# Computed substitutions in an antibody against an AraC effector-binding domain-containing protein

Target, AraC effector-binding domain-containing protein from Burkholderiaceae: MPKQLQHFDAFTVSGLSIRTQNSDESNPKTAKIGALWRDFFGRDLMNSISNREPNTPIYGVYSGYDSDQNGLFDVNAGVRVSDLLDNDETDVEVGATTNEFTNIDIEAGEYMAFPTTGDMPQRIIDGWGMVWAHFEGETTYKRRFTTDFEQYVDNDNVVIYIAVEKK

Starting binder, an antibody Fv, heavy chain then light chain: VH: EVQLVESGGGLVQPGGSLRLSCATSGFTDDFYPMSWVRQAPGKGLVWIGEVHGDGSTTNYTPSLKDQFTISRDNAKNTLYLQMNSLRAEDTAVYYCTRGNNFGYYYFFSGLAYWGQGTLVTVSS VL: DIQMTQSPSSLSASVGDRVTITCRASQDILFFLNWYQQKPGKAPKLLIYYANNLQSGVPSRFSGSGSGTDFTFTISSLQPEDIATYYCQQDVVYPLTFGQGTKLEIK

Predicted structure:
Amino acid sequence: MPKQLQHFDAFTVSGLSIRTQNSDESNPKTAKIGALWRDFFGRDLMNSISNREPNTPIYGVYSGYDSDQNGLFDVNAGVRVSDLLDNDETDVEVGATTNEFTNIDIEAGEYMAFPTTGDMPQRIIDGWGMVWAHFEGETTYKRRFTTDFEQYVDNDNVVIYIAVEKK
Amino acid sequence: EVQLVESGGGLVQPGGSLRLSCATSGFTDDFYPMSWVRQAPGKGLVWIGEVHGDGSTTNYTPSLKDQFTISRDNAKNTLYLQMNSLRAEDTAVYYCTRGNNFGYYYFFSGLAYWGQGTLVTVSS
Amino acid sequence: DIQMTQSPSSLSASVGDRVTITCRASQDILFFLNWYQQKPGKAPKLLIYYANNLQSGVPSRFSGSGSGTDFTFTISSLQPEDIATYYCQQDVVYPLTFGQGTKLEIK
Repeated sequence: MPKQLQHFDAFTVSGLSIRTQNSDESNPKTAKIGALWRDFFGRDLMNSISNREPNTPIYGVYSGYDSDQNGLFDVNAGVRVSDLLDNDETDVEVGATTNEFTNIDIEAGEYMAFPTTGDMPQRIIDGWGMVWAHFEGETTYKRRFTTDFEQYVDNDNVVIYIAVEKK
Repeated sequence: EVQLVESGGGLVQPGGSLRLSCATSGFTDDFYPMSWVRQAPGKGLVWIGEVHGDGSTTNYTPSLKDQFTISRDNAKNTLYLQMNSLRAEDTAVYYCTRGNNFGYYYFFSGLAYWGQGTLVTVSS
Repeated sequence: DIQMTQSPSSLSASVGDRVTITCRASQDILFFLNWYQQKPGKAPKLLIYYANNLQSGVPSRFSGSGSGTDFTFTISSLQPEDIATYYCQQDVVYPLTFGQGTKLEIK
């Protein structure tokens, strides 16, 4: 059964960033994603990133792929932001800097949606399992390895979006 | 089986220092952030702080930050709380705790494991 | 700091009663709310995490609900062994904070 395709226009996520690979994340001495999310939430960044678009989800963004799922990539924990800080309006005033956060542009294009089910945190683990299983099969679409993202609307509405293109 | 055992509590005079230990067993320490929580007699629970699995990052309740230091030695399976400049209001049972989590989604799954607590009494 | 406010501070109920305790956070904490039971002289015990997930080994009469700022803890049919103080706790924003507690007694 084909997954639902959805077009997204480009948008920007702002937050914290790390670089890792899947083999590092299976080893607790080298794993980084847990600490990334702990820091994002613990510093209250969902409420302190000043240009956050109101009422939008939290995002986990995967980008900067060296190759495919087996290589290095960036992970960003963040919120959707409006693009325009007018620098004339003291947005770079004392104590505020854009250098605290990484901005990642979600590439415009076609995405395949993988809605997750069940309880956190297993629903995300199972969701990625569905992604990998789907693309092991023969499909009309292949992954682009540009930007992929988890969209956390609320506890019951978490969707993994995978950038795709026709084979 | 996961076990956490606190030690090092006792009577200390105001202005004194004390180091609490928490012996851990039944899990790989590197995987888990750990916390200290205290409870004054007849009072509620107060989170002191946490240290990440590799010992590199600590976070504290701000009012306690200058007085308490959390550290860990994973090779010895031990979590520490260094307490300085103690006052009567620091009299409490001190618990070490560990979350449920392994992996990156799980820092937030609650404090599932608690030691029995160790009493610190700061006599005036 | 996020202030966690429980209601009521204490209550008495009979065996078999439905008991409800509420917890309000001073800002949006999504679903990152935990409930603990503490019996006299014992360490706290985690009952519920992520607002509504039952910890392994916890009886099904315990449940939680809510998101955002308003959360509810329920005992569907009170048992004698449920005499305890109950705490909510947010574990998402530093510093992690507990509610002041709700002391539950049997009539």

Structures and outcomes alike are computed here; no experiment stands behind them. Antibody residues are numbered sequentially along each chain.

## The site

The binder covers two helical stretches of the target, roughly Glu25 to Asn47 and Pro121 to Ile125, with nearby loops and strand residues Ile58 and Tyr152. The surface mixes nonpolar residues (Ile33, Trp37, Phe41, Met46, Ile124) with charged ones (Lys29, Arg38, Asp44, Asp119).

In the starting model, heavy-chain Glu50 forms a salt bridge with target Arg38. Heavy-chain aromatics Phe102, Tyr104, Tyr105 and Phe107 cover Pro28, Ile33, the Pro121 to Ile125 stretch and Arg38. Light-chain Phe32 and Val92 pack on Phe41, and light-chain Val92 and Tyr94 pair with Gly42 backbone to backbone.

## Heavy-chain F107M with light-chain L30F

Heavy-chain Phe107, in CDR-H3, lies on target Arg38; light-chain Leu30, in CDR-L1, packs on Met46. If F107M and L30F are made together, binding to the target is predicted to be poorer, so the starting design remains the running best. Met107 now packs on Trp37, while Phe30 spreads over Phe41, Met46 and Ile58. Losing the aromatic ring against Arg38 may cost more than the added light-chain packing returns, though the pair is not separated.

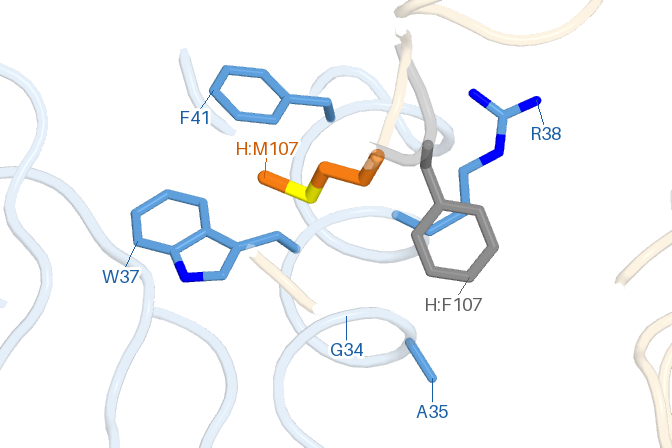
Close-up of heavy-chain F107M, with the old side chain in gray, the new one in orange and target residues Gly34, Ala35, Trp37, Arg38 and Phe41 in blue. In every panel, a dashed line is a polar contact in that particular model; only those that persist from model to model count as bonds in the text.

## Heavy-chain D30N and F107Y with light-chain D28E and D91Y

Heavy-chain Asp30 rests on target Lys29 and Phe107 on Arg38. Light-chain Asp28 only grazes Met46, and Asp91 hydrogen-bonds to Arg38 through its backbone. The binder is changed by all four substitutions, and the expected consequence is a severe impairment of binding; the running best stands. The model settles on no dependable placement, so there are no new contacts to interpret and no single substitution can be blamed.

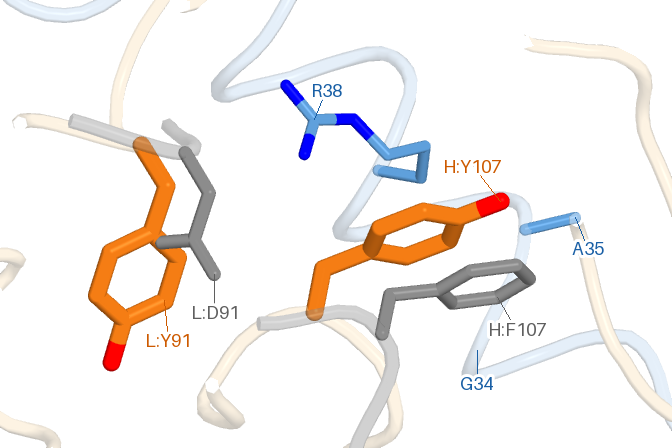
Close-up of heavy-chain F107Y and light-chain D91Y, with target residues Gly34, Ala35 and Arg38.

## Heavy-chain F31K and F102Y with light-chain L30V and Y50S

Heavy-chain Phe31 and Phe102 both pack on target Pro28, light-chain Leu30 on Met46, and light-chain Tyr50 on Met120. Binding-wise, this four-substitution candidate is predicted to be badly impaired, and it is set aside. Again the model gives no trustworthy arrangement. All four substitutions shrink or add polarity to side chains that pack on the target, which may weaken the interface, but their shares are unknown.

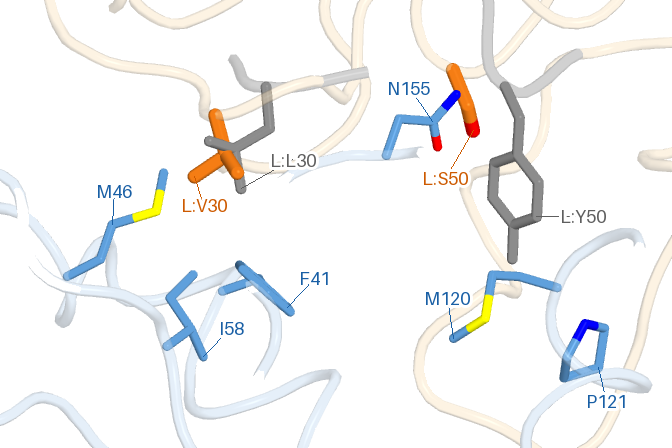
Close-up of light-chain L30V and Y50S, with target residues Phe41, Met46, Ile58, Met120, Pro121 and Asn155.

## Light-chain N52R

Light-chain Asn52, in CDR-L2, makes no steady contact with the target. Once N52R is made, the predicted interaction with the target is strengthened, and the substitution is carried forward. Arg52 forms a salt bridge with target Asp119, while light-chain Phe32 loses its packing on Phe41. The likely reason is charge: a positive side chain now meets an acidic residue that Asn52 did not engage.

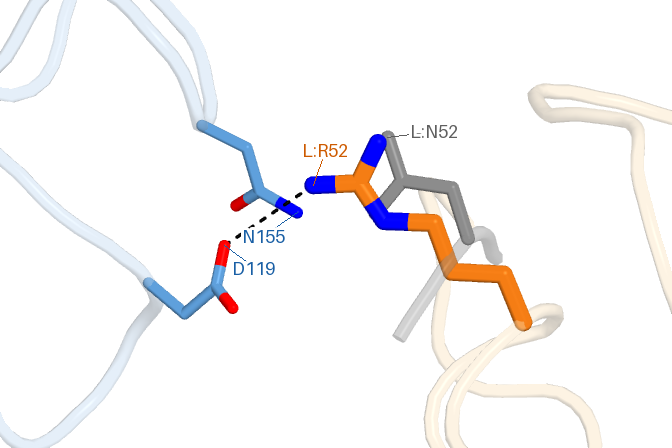
Close-up of light-chain N52R, with target residues Asp119 and Asn155.

## Heavy-chain F108P with light-chain L96Y

Heavy-chain Phe108, late in CDR-H3, packs on target Arg38 and Phe41; light-chain Leu96 merely brushes Arg38. When introduced into this binder together, F108P and L96Y are predicted to improve binding, and both join the running best. Pro108 and Tyr96 each only skim Arg38. Around them, heavy-chain Pro33 gains packing on Arg38, Phe102 on Pro121 and Phe107 on Trp37, but light-chain Arg52 loses its salt bridge and light-chain Asp91 and Tyr94 lose their contacts with Arg38. With gains and losses this mixed, the contacts do not explain the result.

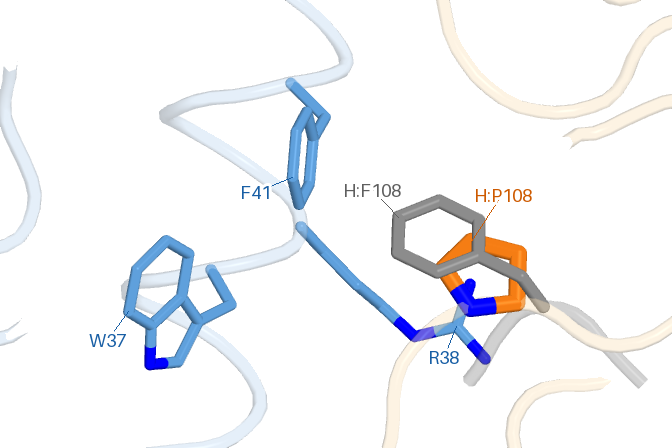
Close-up of heavy-chain F108P, with target residues Trp37, Arg38 and Phe41.

## Heavy-chain Y105D

Heavy-chain Tyr105, in CDR-H3, now packs on target Ile33. Checked in silico, Y105D looks like a wash, and the running best is kept. Asp105 has no steady contact, and heavy-chain Phe107 loses Tyr152. In exchange, heavy-chain Tyr106 gains a backbone hydrogen bond to Arg38, and light-chain Arg52 regains its salt bridge with Asp119, though it also sits near the like-charged Arg123. These gains plausibly offset the lost aromatic packing.

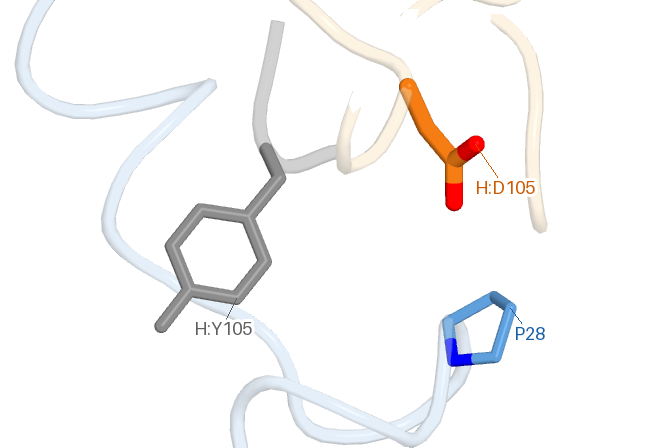
Close-up of heavy-chain Y105D, the old binder laid onto the new pose, with target residue Pro28.

## Heavy-chain Y104F and Y106L with light-chain F31L

Heavy-chain Tyr104 packs on target Pro28 and pairs with Gly34 backbone to backbone. Heavy-chain Tyr106 packs on Pro121 and Ile125, and light-chain Phe31 on Asn155. If these three substitutions are made, binding is likely to be comparable, and none is carried forward. Phe104 moves to Ala31, Leu106 only grazes Gly34, and Leu31 still packs on Asn155. Heavy-chain Phe102 and Phe107 and light-chain Phe32 also lose packing, so the contacts alone would suggest a loss that the prediction does not show.

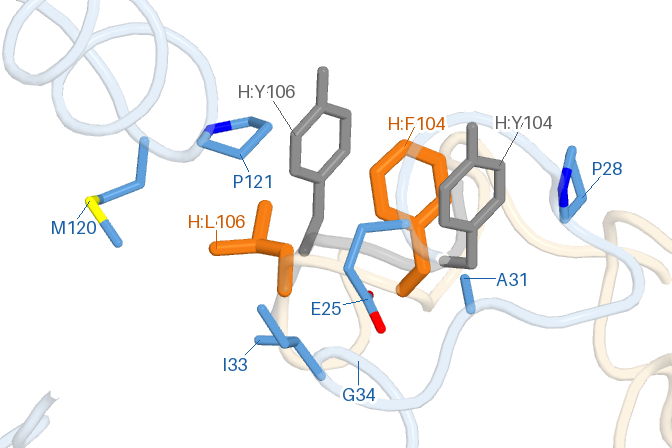
Close-up of heavy-chain Y104F and Y106L, with target residues Glu25, Pro28, Ala31, Ile33, Gly34, Met120 and Pro121.

## Heavy-chain F102R and Y106L

Heavy-chain Phe102 packs on target Pro121, and Tyr106 on Pro121 and Ile125. The binder is changed by F102R and Y106L, and the forecast for binding is impairment; the running best is unchanged. Arg102 finds no steady partner. Leu106 packs on Trp37 and Ile124, while heavy-chain Asn101 and Tyr105 take up contact with Pro121. A charged side chain is probably a poor replacement for Phe in this nonpolar patch, although the two substitutions are tested together.

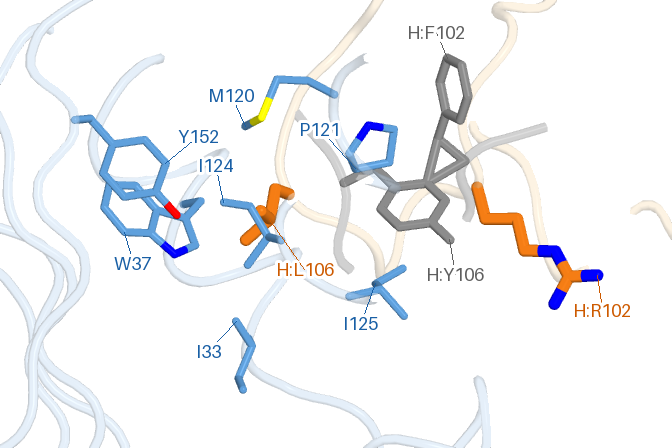
Close-up of heavy-chain Y106L and F102R, with target residues Ile33, Trp37, Met120, Pro121, Ile124, Ile125 and Tyr152.

## Heavy-chain F31N, Y32F and P33W

In CDR-H1, heavy-chain Phe31 packs on target Pro28, Tyr32 has no steady contact, and Pro33 packs on Arg38. Binding-wise, the F31N, Y32F and P33W candidate is predicted to be improved, and all three substitutions are carried forward. Asn31 stays on Pro28, Phe32 remains without a steady contact, and Trp33 keeps to Arg38. The broader aromatic face of Trp33 against the Arg38 side chain may help, but the trio is not separated.

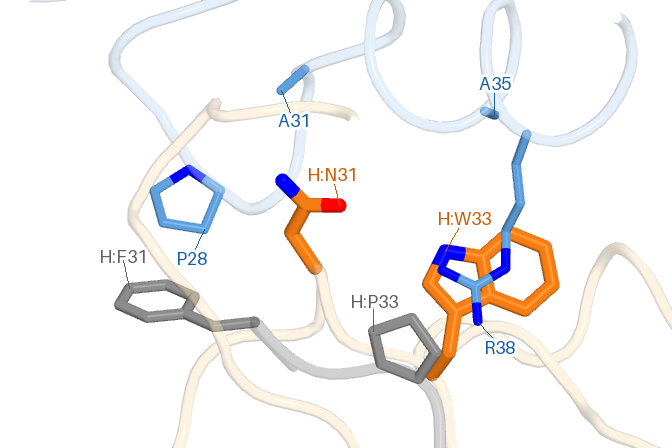
Close-up of heavy-chain F31N and P33W, with target residues Pro28, Ala31, Ala35 and Arg38.

## Light-chain V92M

Light-chain Val92, in CDR-L3, packs on target Phe41 and pairs with Gly42 backbone to backbone. Once V92M is made, the interaction is predicted to be preserved as in the running best, which stays in place. Met92 keeps both contacts and adds Met46, while heavy-chain Asp30 loses Lys29. The longer nonpolar side chain probably suits the spot without adding much.

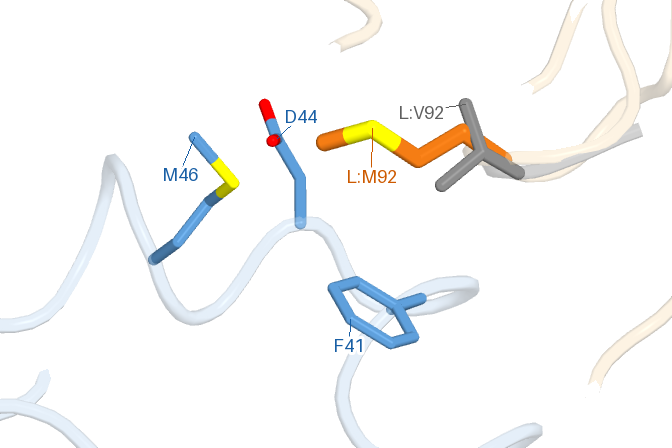
Close-up of light-chain V92M, with target residues Phe41, Asp44 and Met46.

## Heavy-chain Y105G with light-chain V92S

Heavy-chain Tyr105 now only skims target Pro121, Ile124 and Ile125; light-chain Val92 holds Phe41 and Gly42 as before. When introduced into this binder, Y105G and V92S together have no predicted net effect on binding, and neither is kept. Gly105 brushes Gly34, and Ser92 gives up Phe41 but retains the backbone pairing with Gly42. That surviving pairing, which does not depend on the side chain, may help explain the tolerance.

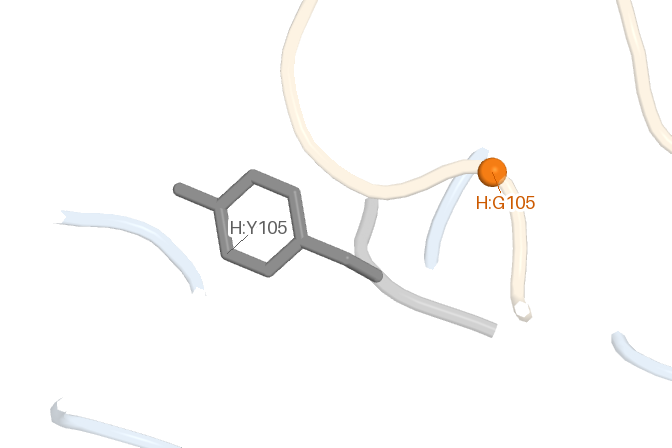
Close-up of heavy-chain Y105G, the old binder laid onto the new pose, with no target residue close enough to be drawn.

## Heavy-chain W33D with light-chain D28F, N53L and Y94H

Heavy-chain Trp33 packs on target Arg38, and light-chain Asp28 grazes Met46. Light-chain Asn53 packs on Asp119 and hydrogen-bonds through its side chain to the Met120 backbone; light-chain Tyr94 packs on and backbone-pairs with Gly42. Checked in silico, the four substitutions look like a steep binder downgrade, and the running best holds. No reliable placement emerges. Replacing Asn53 with nonpolar Leu removes a hydrogen-bonding side chain, one possible contributor among four.

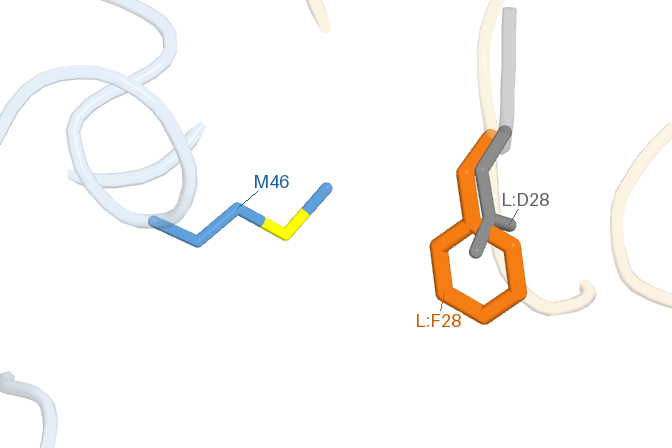
Close-up of light-chain D28F, the variant laid onto the earlier design's pose, with target residue Met46.

## Heavy-chain Y104P and F107Y with light-chain F32W

Heavy-chain Tyr104 currently packs on target Glu25 and Ser26, heavy-chain Phe107 on Trp37, Phe41 and Met120, and light-chain Phe32 on Phe41. If Y104P, F107Y and F32W are made, binding is likely to be far poorer, and the candidate is dropped. Pro104 keeps only Glu25, Tyr107 exchanges Phe41 for Pro121, and Trp32 stays on Phe41. So much contact survives that it does not account for the size of the fall.

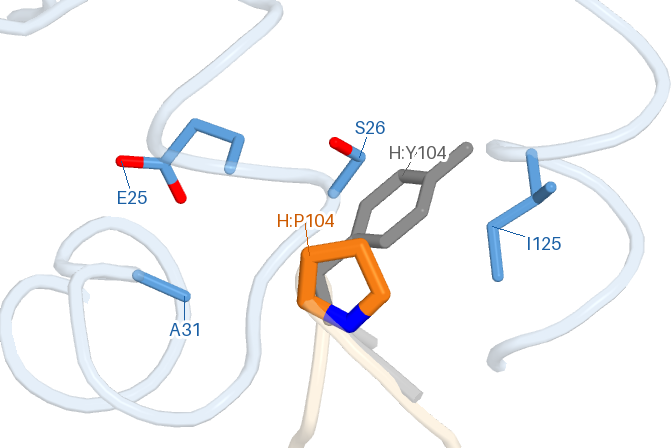
Close-up of heavy-chain Y104P, with target residues Glu25, Ser26, Ala31 and Ile125.

## Heavy-chain G103E, Y104I and Y106L with light-chain V93K

Heavy-chain Gly103 has no steady contact, Tyr104 packs on target Glu25 and Ser26, and Tyr106 skims Gly34, Arg38 and Ile124. Light-chain Val93 packs on Asp44. The binder is changed by these four substitutions, and the predicted result is enhancement; all are carried forward. Glu103 forms a salt bridge with Arg38, and Lys93 adds one with Asp44. Ile104 packs on Pro28 and backbone-pairs with Gly34, and Leu106 packs on Ile124. Elsewhere, light-chain Gln27 loses its hydrogen bond to Asp44. The two new pairings of opposite charge are a likely reason, though the substitutions are not isolated.

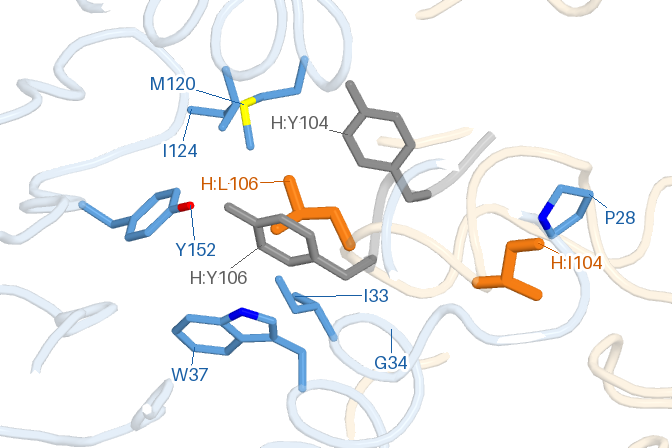
Close-up of heavy-chain Y106L and Y104I, with target residues Pro28, Ile33, Gly34, Trp37, Met120, Ile124 and Tyr152.

## The final design

This last candidate is the overall best, predicted to be far better than the start. It carries heavy-chain F31N, Y32F, P33W, G103E, Y104I, Y106L and F108P, and light-chain N52R, V93K and L96Y.

Final binder, heavy chain then light chain: VH: EVQLVESGGGLVQPGGSLRLSCATSGFTDDNFWMSWVRQAPGKGLVWIGEVHGDGSTTNYTPSLKDQFTISRDNAKNTLYLQMNSLRAEDTAVYYCTRGNNFEIYLFPSGLAYWGQGTLVTVSS VL: DIQMTQSPSSLSASVGDRVTITCRASQDILFFLNWYQQKPGKAPKLLIYYARNLQSGVPSRFSGSGSGTDFTFTISSLQPEDIATYYCQQDVKYPYTFGQGTKLEIK

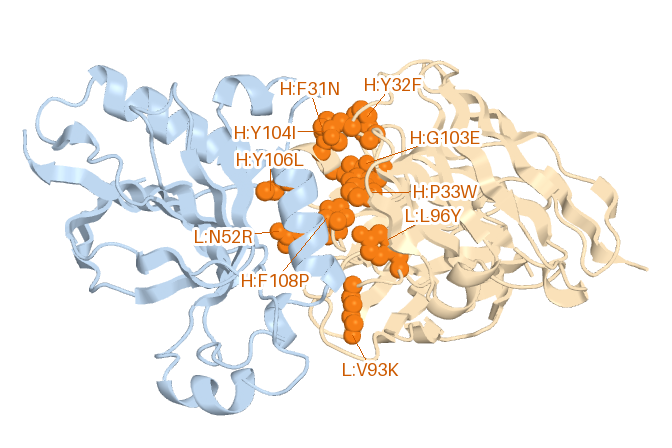
The whole final complex, with the target in pale blue, the binder in pale orange and the side chains that differ from the start as orange spheres.

## What this target wants from a binder

The predictions favor meeting the target's charges with opposite ones. Target Arg38 suits acidic side chains at heavy-chain 50 and 103, with Trp33 alongside. Asp119 suits light-chain Arg52, the clearest lesson because N52R is tested alone, even if its salt bridge comes and goes between models. Asp44 suits light-chain Lys93.

Between these charges, the site favors nonpolar packing. Heavy-chain 107 is best left as Phe: Met and Tyr appear only in candidates that fare worse, always with other substitutions. Heavy-chain 102 likewise favors Phe over Tyr or Arg. Heavy-chain 104 accepts Phe or Ile, while Pro is doubtful. Leu at heavy-chain 106 appears in comparable, poorer and better candidates, so its effect depends on its company or is small.

Some positions are forgiving. Heavy-chain 105 tolerates Asp, and Gly in combination; light-chain 92 tolerates Met, and Ser in combination, while its backbone pairing with Gly42 persists.

The predictions advise against disturbing light-chain Asp28, Tyr50, Asn53, Asp91 and Tyr94 without separate tests, since their replacements occur only in failing combinations. They also caution against placing a charge in the nonpolar patch near Pro121, and against judging a candidate by its contacts alone.